The target is a DUF5615 domain-containing protein from Ferrimicrobium, or possibly one domain of it.

Target sequence: MQFVVDAQLPPALARWITCQGYDALHLIDLGMLGAKDQEIWALGRHEGSIIVSKDSDFAALSLSDNQGPPVLWLRLANCRTPELIRILTPLWPLAIDRLTDGEKLVELRG

Starting antibody Fv, numbered sequentially along each chain: VH: EVQLQQSGPELVKPGASVKISCKASGYEDDFYSFNWVKQSHGKNLEWIGLIRPLNDFIRYNQKFKGKATLTVDKSSRTAYMELLSLTSEDSAVYYCARGRMLRSYMDVWGAGTTVTVSS VL: DIQMTQTTSSLSASLGDRVTISCRASQDIFNRAHWYQQKPDGTVNLLIFYSSRLESGVPSRFSGSGSGTDYSLTISNLEQEDIATYFCQQHLGQISTFGGGTKLEIK

Folding the sequences together gives this model.
């Protein structure tokens, strides 16, 4: 199970996901900060990666393309990285369970 | 089957430069990285850096910045490494190795290119 | 940079033996330890990835274990073809580093 973290989220989130035992890269690590959503979608589909985003456009893509990559949609208010991680920590095991069960869109709310 | 074919041995003089190549075959997409690894005296492996054909993204080990220059020709699926201002310390075997963009290991290795720097 | 240390540089064993090669990371690498075999002719193959996962086509006598900072490669039932140098590697974050290697010889 591997993750691609969208540009609107902090690079430190990818580092935190790595600490949870999963491969994770931020778009800055890939040289893709300027990438269009369809380019990110193609990467996720081809590599079998989960797209982590605050962007509702990926959620919409997931609903319209059932052959696309899974999406972990963080519906959280803008906050600094430590607050983001503190909110995610208790939710992470449940998100992993749902993704492992094959859910294509997993929505997390703060 | 994915294979990496590296260019042949190089004998070069101090102060010169050399450019060695690594051609990938069996690849169907661009979602991988070419990694370069130096092996000195048949022992120590040092990672030099990687280049991704998808977008020409390059990452160097800081130790090799200014020594190595990585490029790739996406159409021929060939990665290149140029070594500059050669000294005897640059005499080594240089490997290229493939990794998927989101994976932290190298699953396919080339046979290595021996570079010998002698006066 | 994360240092990978293989304190045993050379190891001698008999055919059929069980051999364990150790690698220590300078910090937690979250099971991102990978093992490579380099044959005497220079051929390098991936054996184990993510600490314990066996690469396709690698004989089941190879196994990996460990977590945190301490990792090991085990070869059960040593065979002549296992004469090689074994390297551990990590690529946590952005920089890959290798251990110094352990050369395995058969008596």
């Amino acid at each position: 199970m591997q993750f691609v973290v969208d540009a609107q989220l902090p690079p430190a989130l990818a580092r935190w996901i790595t600490c949870q035992g999963y491969d994770a890269l931020h778009l800055i690590d890939l040289g893709m900060l300027g990438a269009k959503d369809q380019e990110i979608w193609a990467l996720g589909r081809h590599e079998g990666s989960i797209i982590v985003s605050k962007d509702s456009d990926f959620a919409a893509l997931s609903l319209s393309d059932n052959q696309g990559p899974p999406v972990l949609w963080l519906r959280l208010a803008n906050c600094r990285t430590p607050e983001l991680i503190r909110i995610l920590t208790p939710l992470w095991p449940l998100a992993i369970d749902r993704l492992t069960d094959g859910e294509k869109l997993v929505e997390l709310r703060g | 089957e994915v294979q990496l074919q590296q260019s042949g041995p190089e004998l070069v003089k101090p102060g010169a430069s050399v450019k060695i190549s690594c051609k990938a075959s069996g690849y169907e997409d661009d979602f991988y990285s070419f990694n370069w690894v130096k092996q000195s005296h048949g022992k120590n492996l040092e990672w030099i850096g990687l280049i991704r054909p998808l977008n020409d993204f390059i990452r160097y080990n800081q130790k090799f910045k200014g020594k190595a220059t990585l490029t790739v020709d996406k159409s021929s699926r060939t990665a290149y490494m140029e070594l500059l201002s050669l000294t005897s310390e640059d005499s080594a075997v240089y490997y290229c190795a493939r990794g998927r963009m989101l994976r932290s290991y190298m699953d396919v290795w080339g046979a290595g290119t021996t570079v010998t720097v002698s006066s | 940079d994360i240092q990978m240390t293989q304190t045993t540089s050379s190891l001698s064993a008999s055919l059929g033996d069980r051999v364990t090669i150790s690698c220590r990371a300078s910090q937690d690498i979250f099971n991102r330890a990978h093992w490579y075999q380099q044959k005497p002719d220079g051929t390098v193959n991936l054996l184990i990835f993510y600490s314990s996962r066996l690469e396709s086509g690698v004989p089941s006598r190879f196994s990996g274990s460990g977590s945190g900072t301490d990792y090991s490669l085990t070869i059960s039932n040593l065979e002549q073809e296992d004469i090689a140098t074994y390297f551990c590697q990590q690529h946590l974050g952005q920089i890959s580093t290798f251990g110094g290697g352990t050369k395995l010889e058969i008596k």

All structures and binding effects here come from a computer model's assessment of the interface, not from measurements.

The first candidate is heavy R103M, which replaces a CDR-H3 arginine that hydrogen-bonds to target Q2. It ranks lower than the starting design, which remains the template for further substitutions. The model cannot place the variant confidently, but methionine cannot donate that hydrogen bond, a likely cause of the drop.

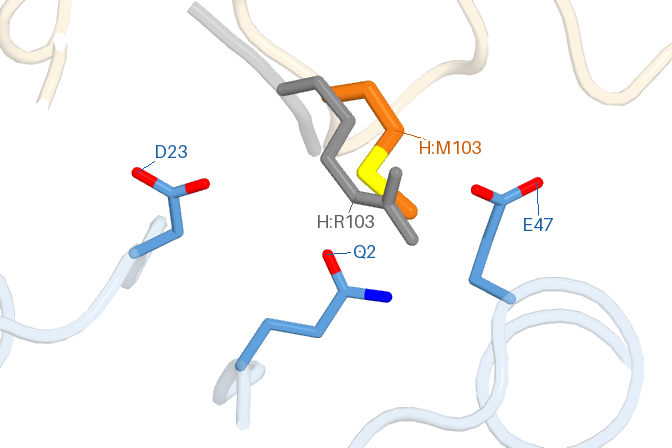
Heavy R103M near target Q2, D23 and E47, with the old side chain in gray, the new one in orange and target residues in blue. The close-ups each come from a single predicted structure, whose polar contacts are dashed; the text counts only contacts that most of the models share.

Light R32K changes a CDR-L1 arginine that lies against target T18, Y22 and D23, forming a salt bridge with D23 and a hydrogen bond to the Y22 backbone. Predicted affinity decreases, and the pose becomes uncertain. Lysine keeps the charge, so the site probably also values arginine's broad, flat tip, which can bond in several directions at once.

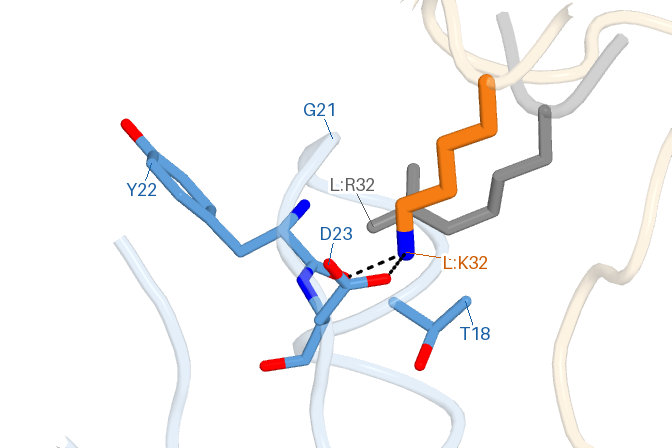
Light R32K beside target T18, G21, Y22 and D23.

In CDR-H2, heavy F57 covers the target loop formed by D29, L30 and G31. The substitution F57V is expected to hurt badly. No reliable pose emerges, though a short, branched valine plausibly fails to span the surface that the ring covered.

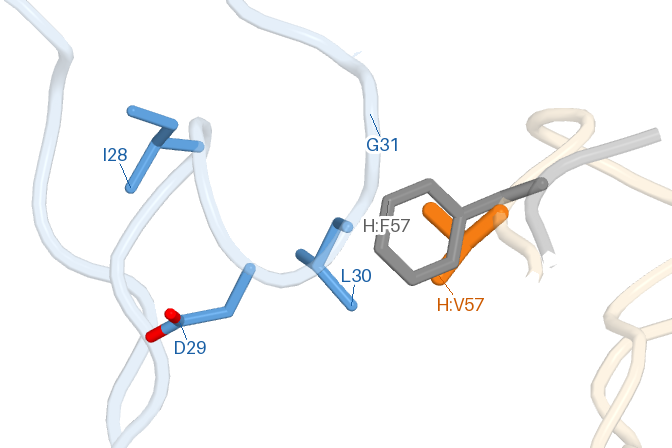
Heavy F57V overlaid on the template's pose, with target I28, D29, L30 and G31.

Heavy L102A alters a CDR-H3 leucine nestled among target Q2, V4, L25, L30 and E47. This candidate ranks far lower, with no dependable binding geometry. Alanine would presumably leave this largely hydrophobic hollow unfilled.

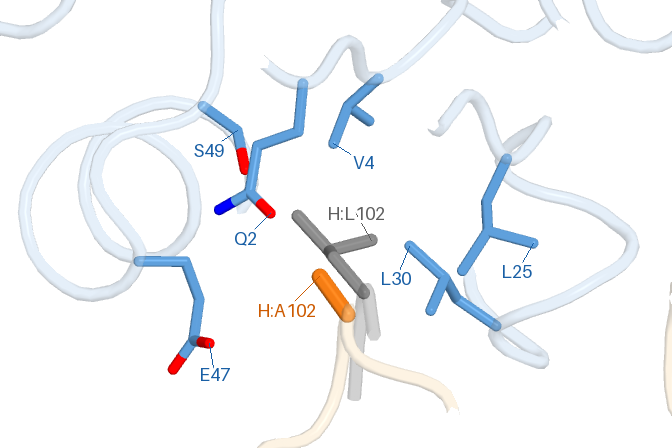
Heavy L102A among target Q2, V4, L25, L30, E47 and S49.

Next comes heavy F31P/N55D. F31, in CDR-H1, rests on the target helix at A42, L43, H46 and E47, while N55, in CDR-H2, hydrogen-bonds to the backbone of target L30 and G31. Predicted affinity decreases sharply, and the model settles on no clear arrangement. Proline removes the aromatic surface and aspartate loses a side-chain hydrogen-bond donor, so either could be responsible.

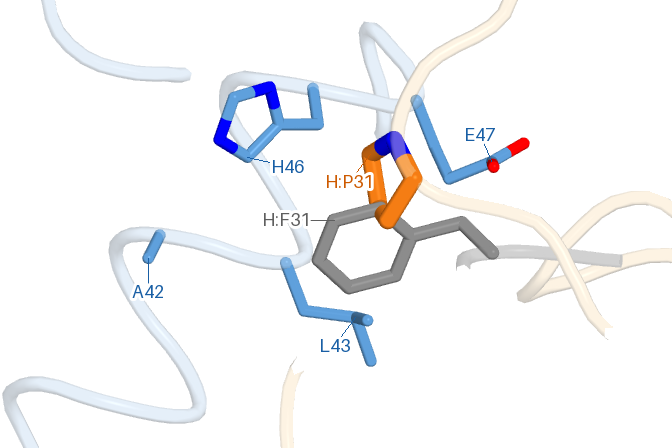
Heavy F31P with target A42, L43, H46 and E47.

Heavy F31Y, on its own, adds a hydroxyl to the ring lying on that same helix. It is expected to help, and the candidate becomes the template. Tyrosine keeps the contacts with target L43, H46 and E47 but loses A42. A more polar ring may suit the histidine and glutamate, although no new hydrogen bond appears to explain the gain.

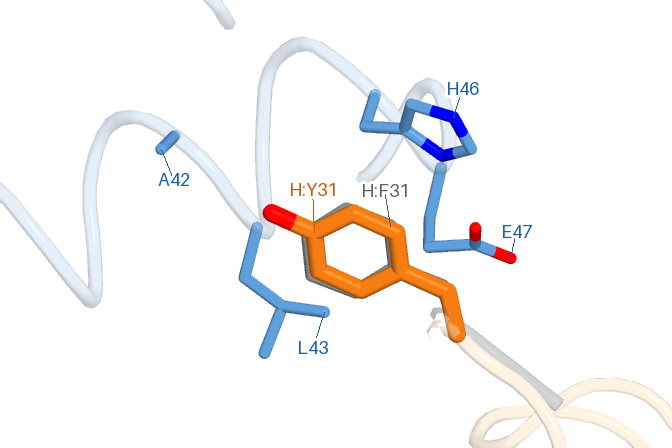
Heavy F31Y with target A42, L43, H46 and E47.

Heavy M101, in CDR-H3, only grazes target L25 and L30 in this template. With M101L the design ranks lower, so methionine stays. The leucine sits against target L30 and L43, but neighboring heavy L102 loses its contact with L30. The branched side chain may gain its packing at that neighbor's expense.

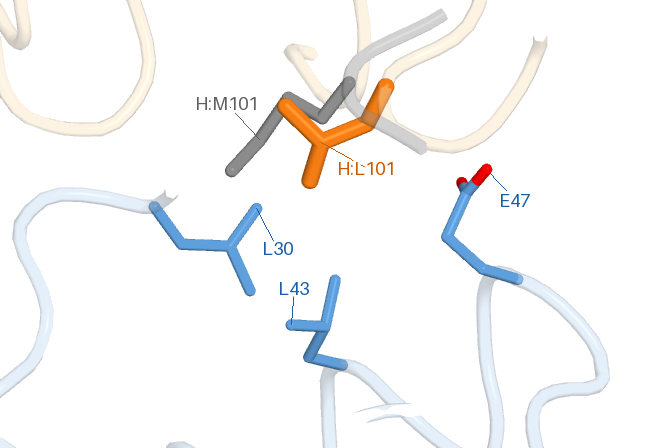
Heavy M101L near target L30, L43 and E47.

Heavy D29Y replaces a CDR-H1 aspartate that now touches target H46 and hydrogen-bonds to it. Predicted affinity decreases. The tyrosine finds no lasting partner on the target. Elsewhere, heavy R59 gains a salt bridge with target D29 and heavy R100 a hydrogen bond to the H46 backbone, but these apparently do not make up for the loss.

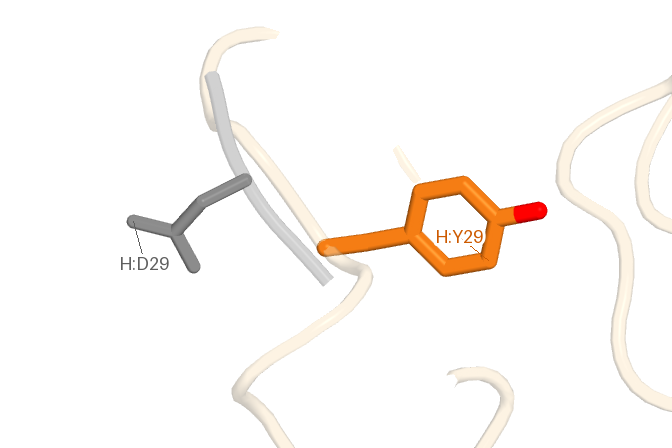
Heavy D29Y, with the earlier binder overlaid on the new pose and no target residue close enough to draw.

Light F30K/R32F changes CDR-L1 in two places. F30 touches target C19, while R32 bonds to the backbone of target G21 and Y22 and pairs with D23. The combination is expected to hurt and is not kept. K30 still touches C19, F32 lies against T18, Y22 and D23, and heavy R59 gains a hydrogen bond to the backbone of target D29. The loss of R32's polar bonds is the likeliest cause, consistent with R32K, though the paired substitutions cannot be separated here.

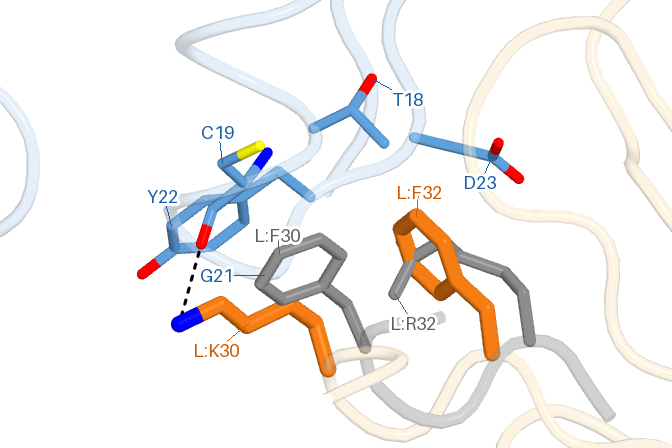
Light F30K/R32F beside target T18, C19, G21, Y22 and D23.

Heavy F57H returns to the phenylalanine over target D29, L30 and G31. This candidate ranks higher and takes over as the template. Histidine stays on L30 and G31 while giving up the packing against D29. Taken with the valine result, this suggests that the loop favors a flat ring, and that a smaller, polar one better suits its exposed backbone.

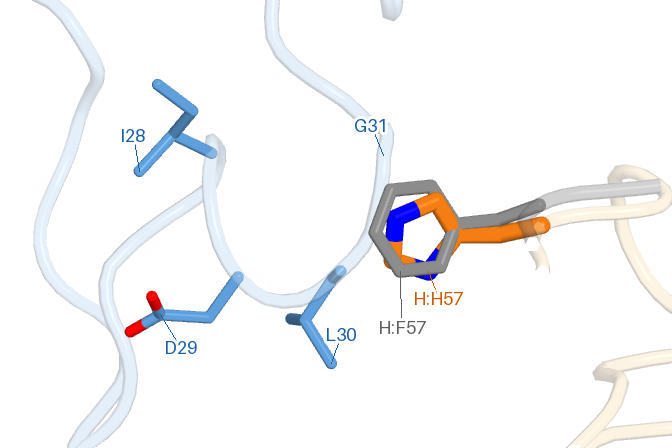
Heavy F57H over target I28, D29, L30 and G31.

Heavy Y31L/L102T changes both the tyrosine on target L43, H46 and E47 and the leucine contacting target Q2, V4, L30 and E47. Predicted affinity decreases steeply, and the complex cannot be modelled with confidence. A small, polar threonine probably underfills the hollow, as alanine seemed to, but losing the ring at heavy 31 may also contribute.

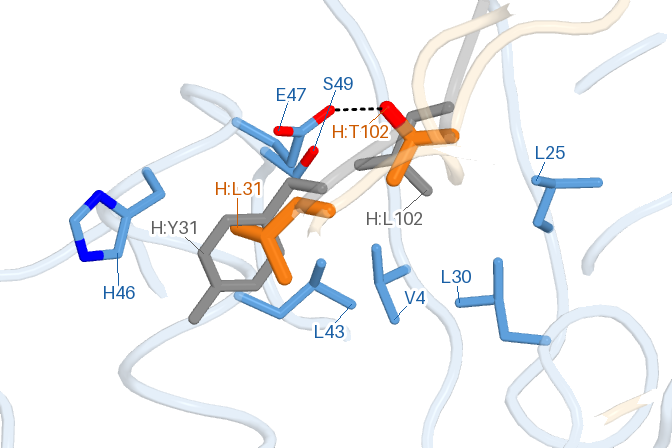
Heavy Y31L/L102T with target V4, L25, L30, L43, H46, E47 and S49.

Heavy Y31H/L102M tries a different pair at those same helix and hollow contacts. It ranks lower, and the template is unchanged. H31 holds on to target L43 and H46 but not E47, while M102 touches V4, L25, L30 and E47 but not Q2. Keeping a ring and a sizable hydrophobic side chain may explain why the drop is milder than with the previous pair, though neither substitution's share is known.

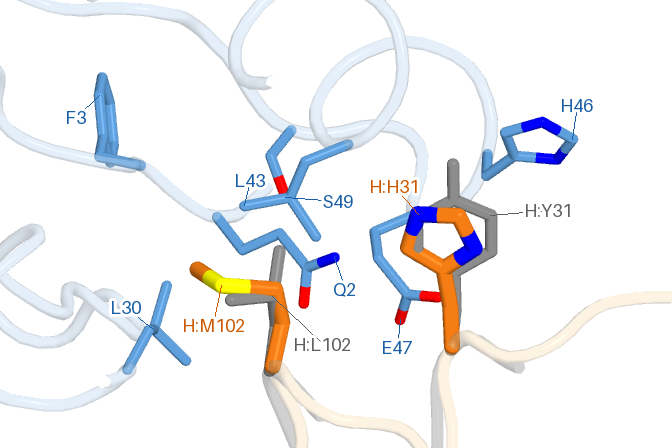
Heavy Y31H/L102M with target Q2, F3, L30, L43, H46, E47 and S49.

Light F30K/Q94L replaces the phenylalanine on target C19 and a CDR-L3 glutamine resting against target D29. Predicted affinity increases, and both substitutions enter the template. K30 touches C19 and G21 and hydrogen-bonds to the C19 backbone, while L94 reaches target R15 as well as D29. Heavy H57 and R59 gain hydrogen bonds to the backbone of target D29, although light R32 loses its packing against D23. Lysine may suit the free carbonyls at the end of the target helix, and leucine may cover the nonpolar stem of R15, but neither is tested alone.

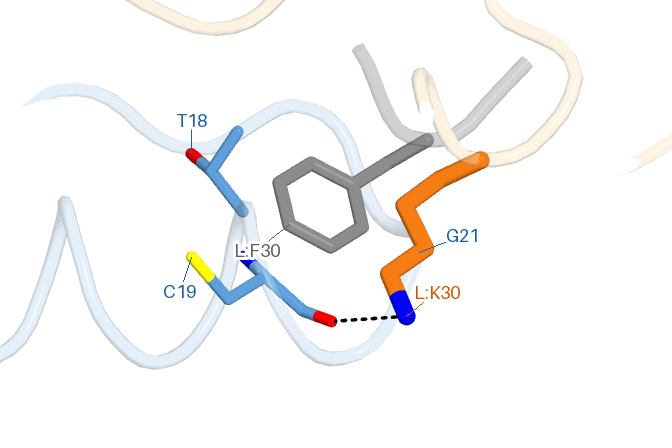
Light F30K beside target T18, C19 and G21.

Light L92F enlarges a CDR-L3 leucine that touches target T18. The design ranks about the same, so leucine is retained. The ring reaches C19 as well as T18, but that extra contact seems to add little.

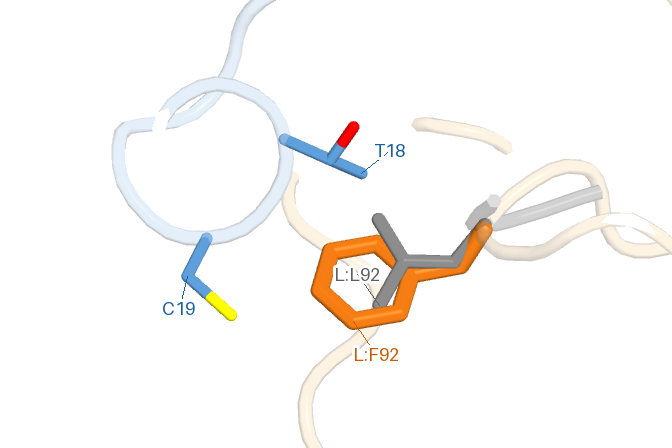
Light L92F next to target T18 and C19.

Heavy Y31D puts an aspartate in place of the ring on target L43, H46 and E47. It is expected to hurt and is set aside. The packing disappears, and the new negative charge sits near E47, where it is probably repelled. Heavy R52 also shifts its backbone hydrogen bond from target D29 to L30, and both it and heavy L102 stop packing against L30.

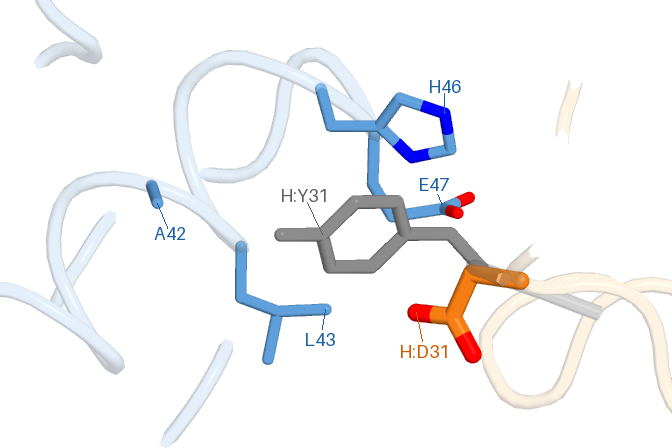
Heavy Y31D with target A42, L43, H46 and E47.

The best design overall carries heavy F31Y/F57H and light F30K/Q94L. It ranks far higher than the starting antibody, and its interface is predicted with confidence.

Final sequence: VH: EVQLQQSGPELVKPGASVKISCKASGYEDDYYSFNWVKQSHGKNLEWIGLIRPLNDHIRYNQKFKGKATLTVDKSSRTAYMELLSLTSEDSAVYYCARGRMLRSYMDVWGAGTTVTVSS VL: DIQMTQTTSSLSASLGDRVTISCRASQDIKNRAHWYQQKPDGTVNLLIFYSSRLESGVPSRFSGSGSGTDYSLTISNLEQEDIATYFCQQHLGLISTFGGGTKLEIK

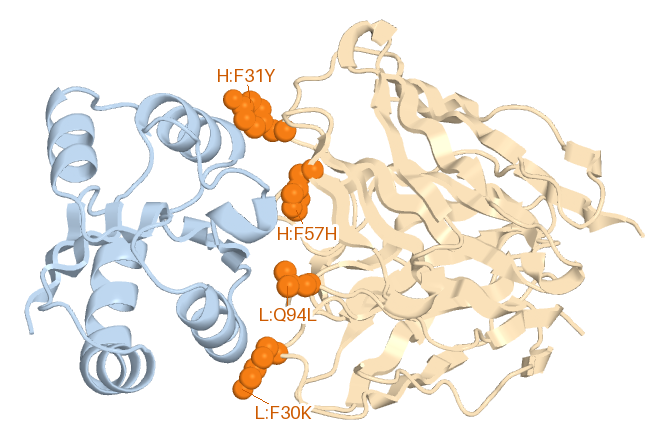
The whole final complex, with the target in pale blue, the binder in pale orange and side chains that differ from the start as orange spheres.

For this target, the predictions favor hydrophobic and aromatic anchors surrounded by well-placed polar groups. Leucine at heavy 102 fills the hollow around target V4, L25 and L30, with methionine preferred to leucine next door at heavy 101. Tyrosine at heavy 31 lies on the helix at L43, H46 and E47. Histidine at heavy 57 covers L30 and G31, while heavy R52, N55 and R59 bond to that loop's backbone.

Around these anchors, the models favor arginine at light 32 for target D23 and the nearby backbone, arginine at heavy 103 for target Q2, and aspartate over tyrosine at heavy 29. Heavy R100 pairs with target E47 and light Y50 bonds to D23, though neither is varied. Light K30 and L94 are favored as a pair.

The predictions argue against shrinking heavy 102, replacing the ring at heavy 57 with a small aliphatic side chain, putting a negative charge at heavy 31, or assuming that lysine can stand in for arginine at light 32. Added bulk is not expected to help merely because it touches more of the target.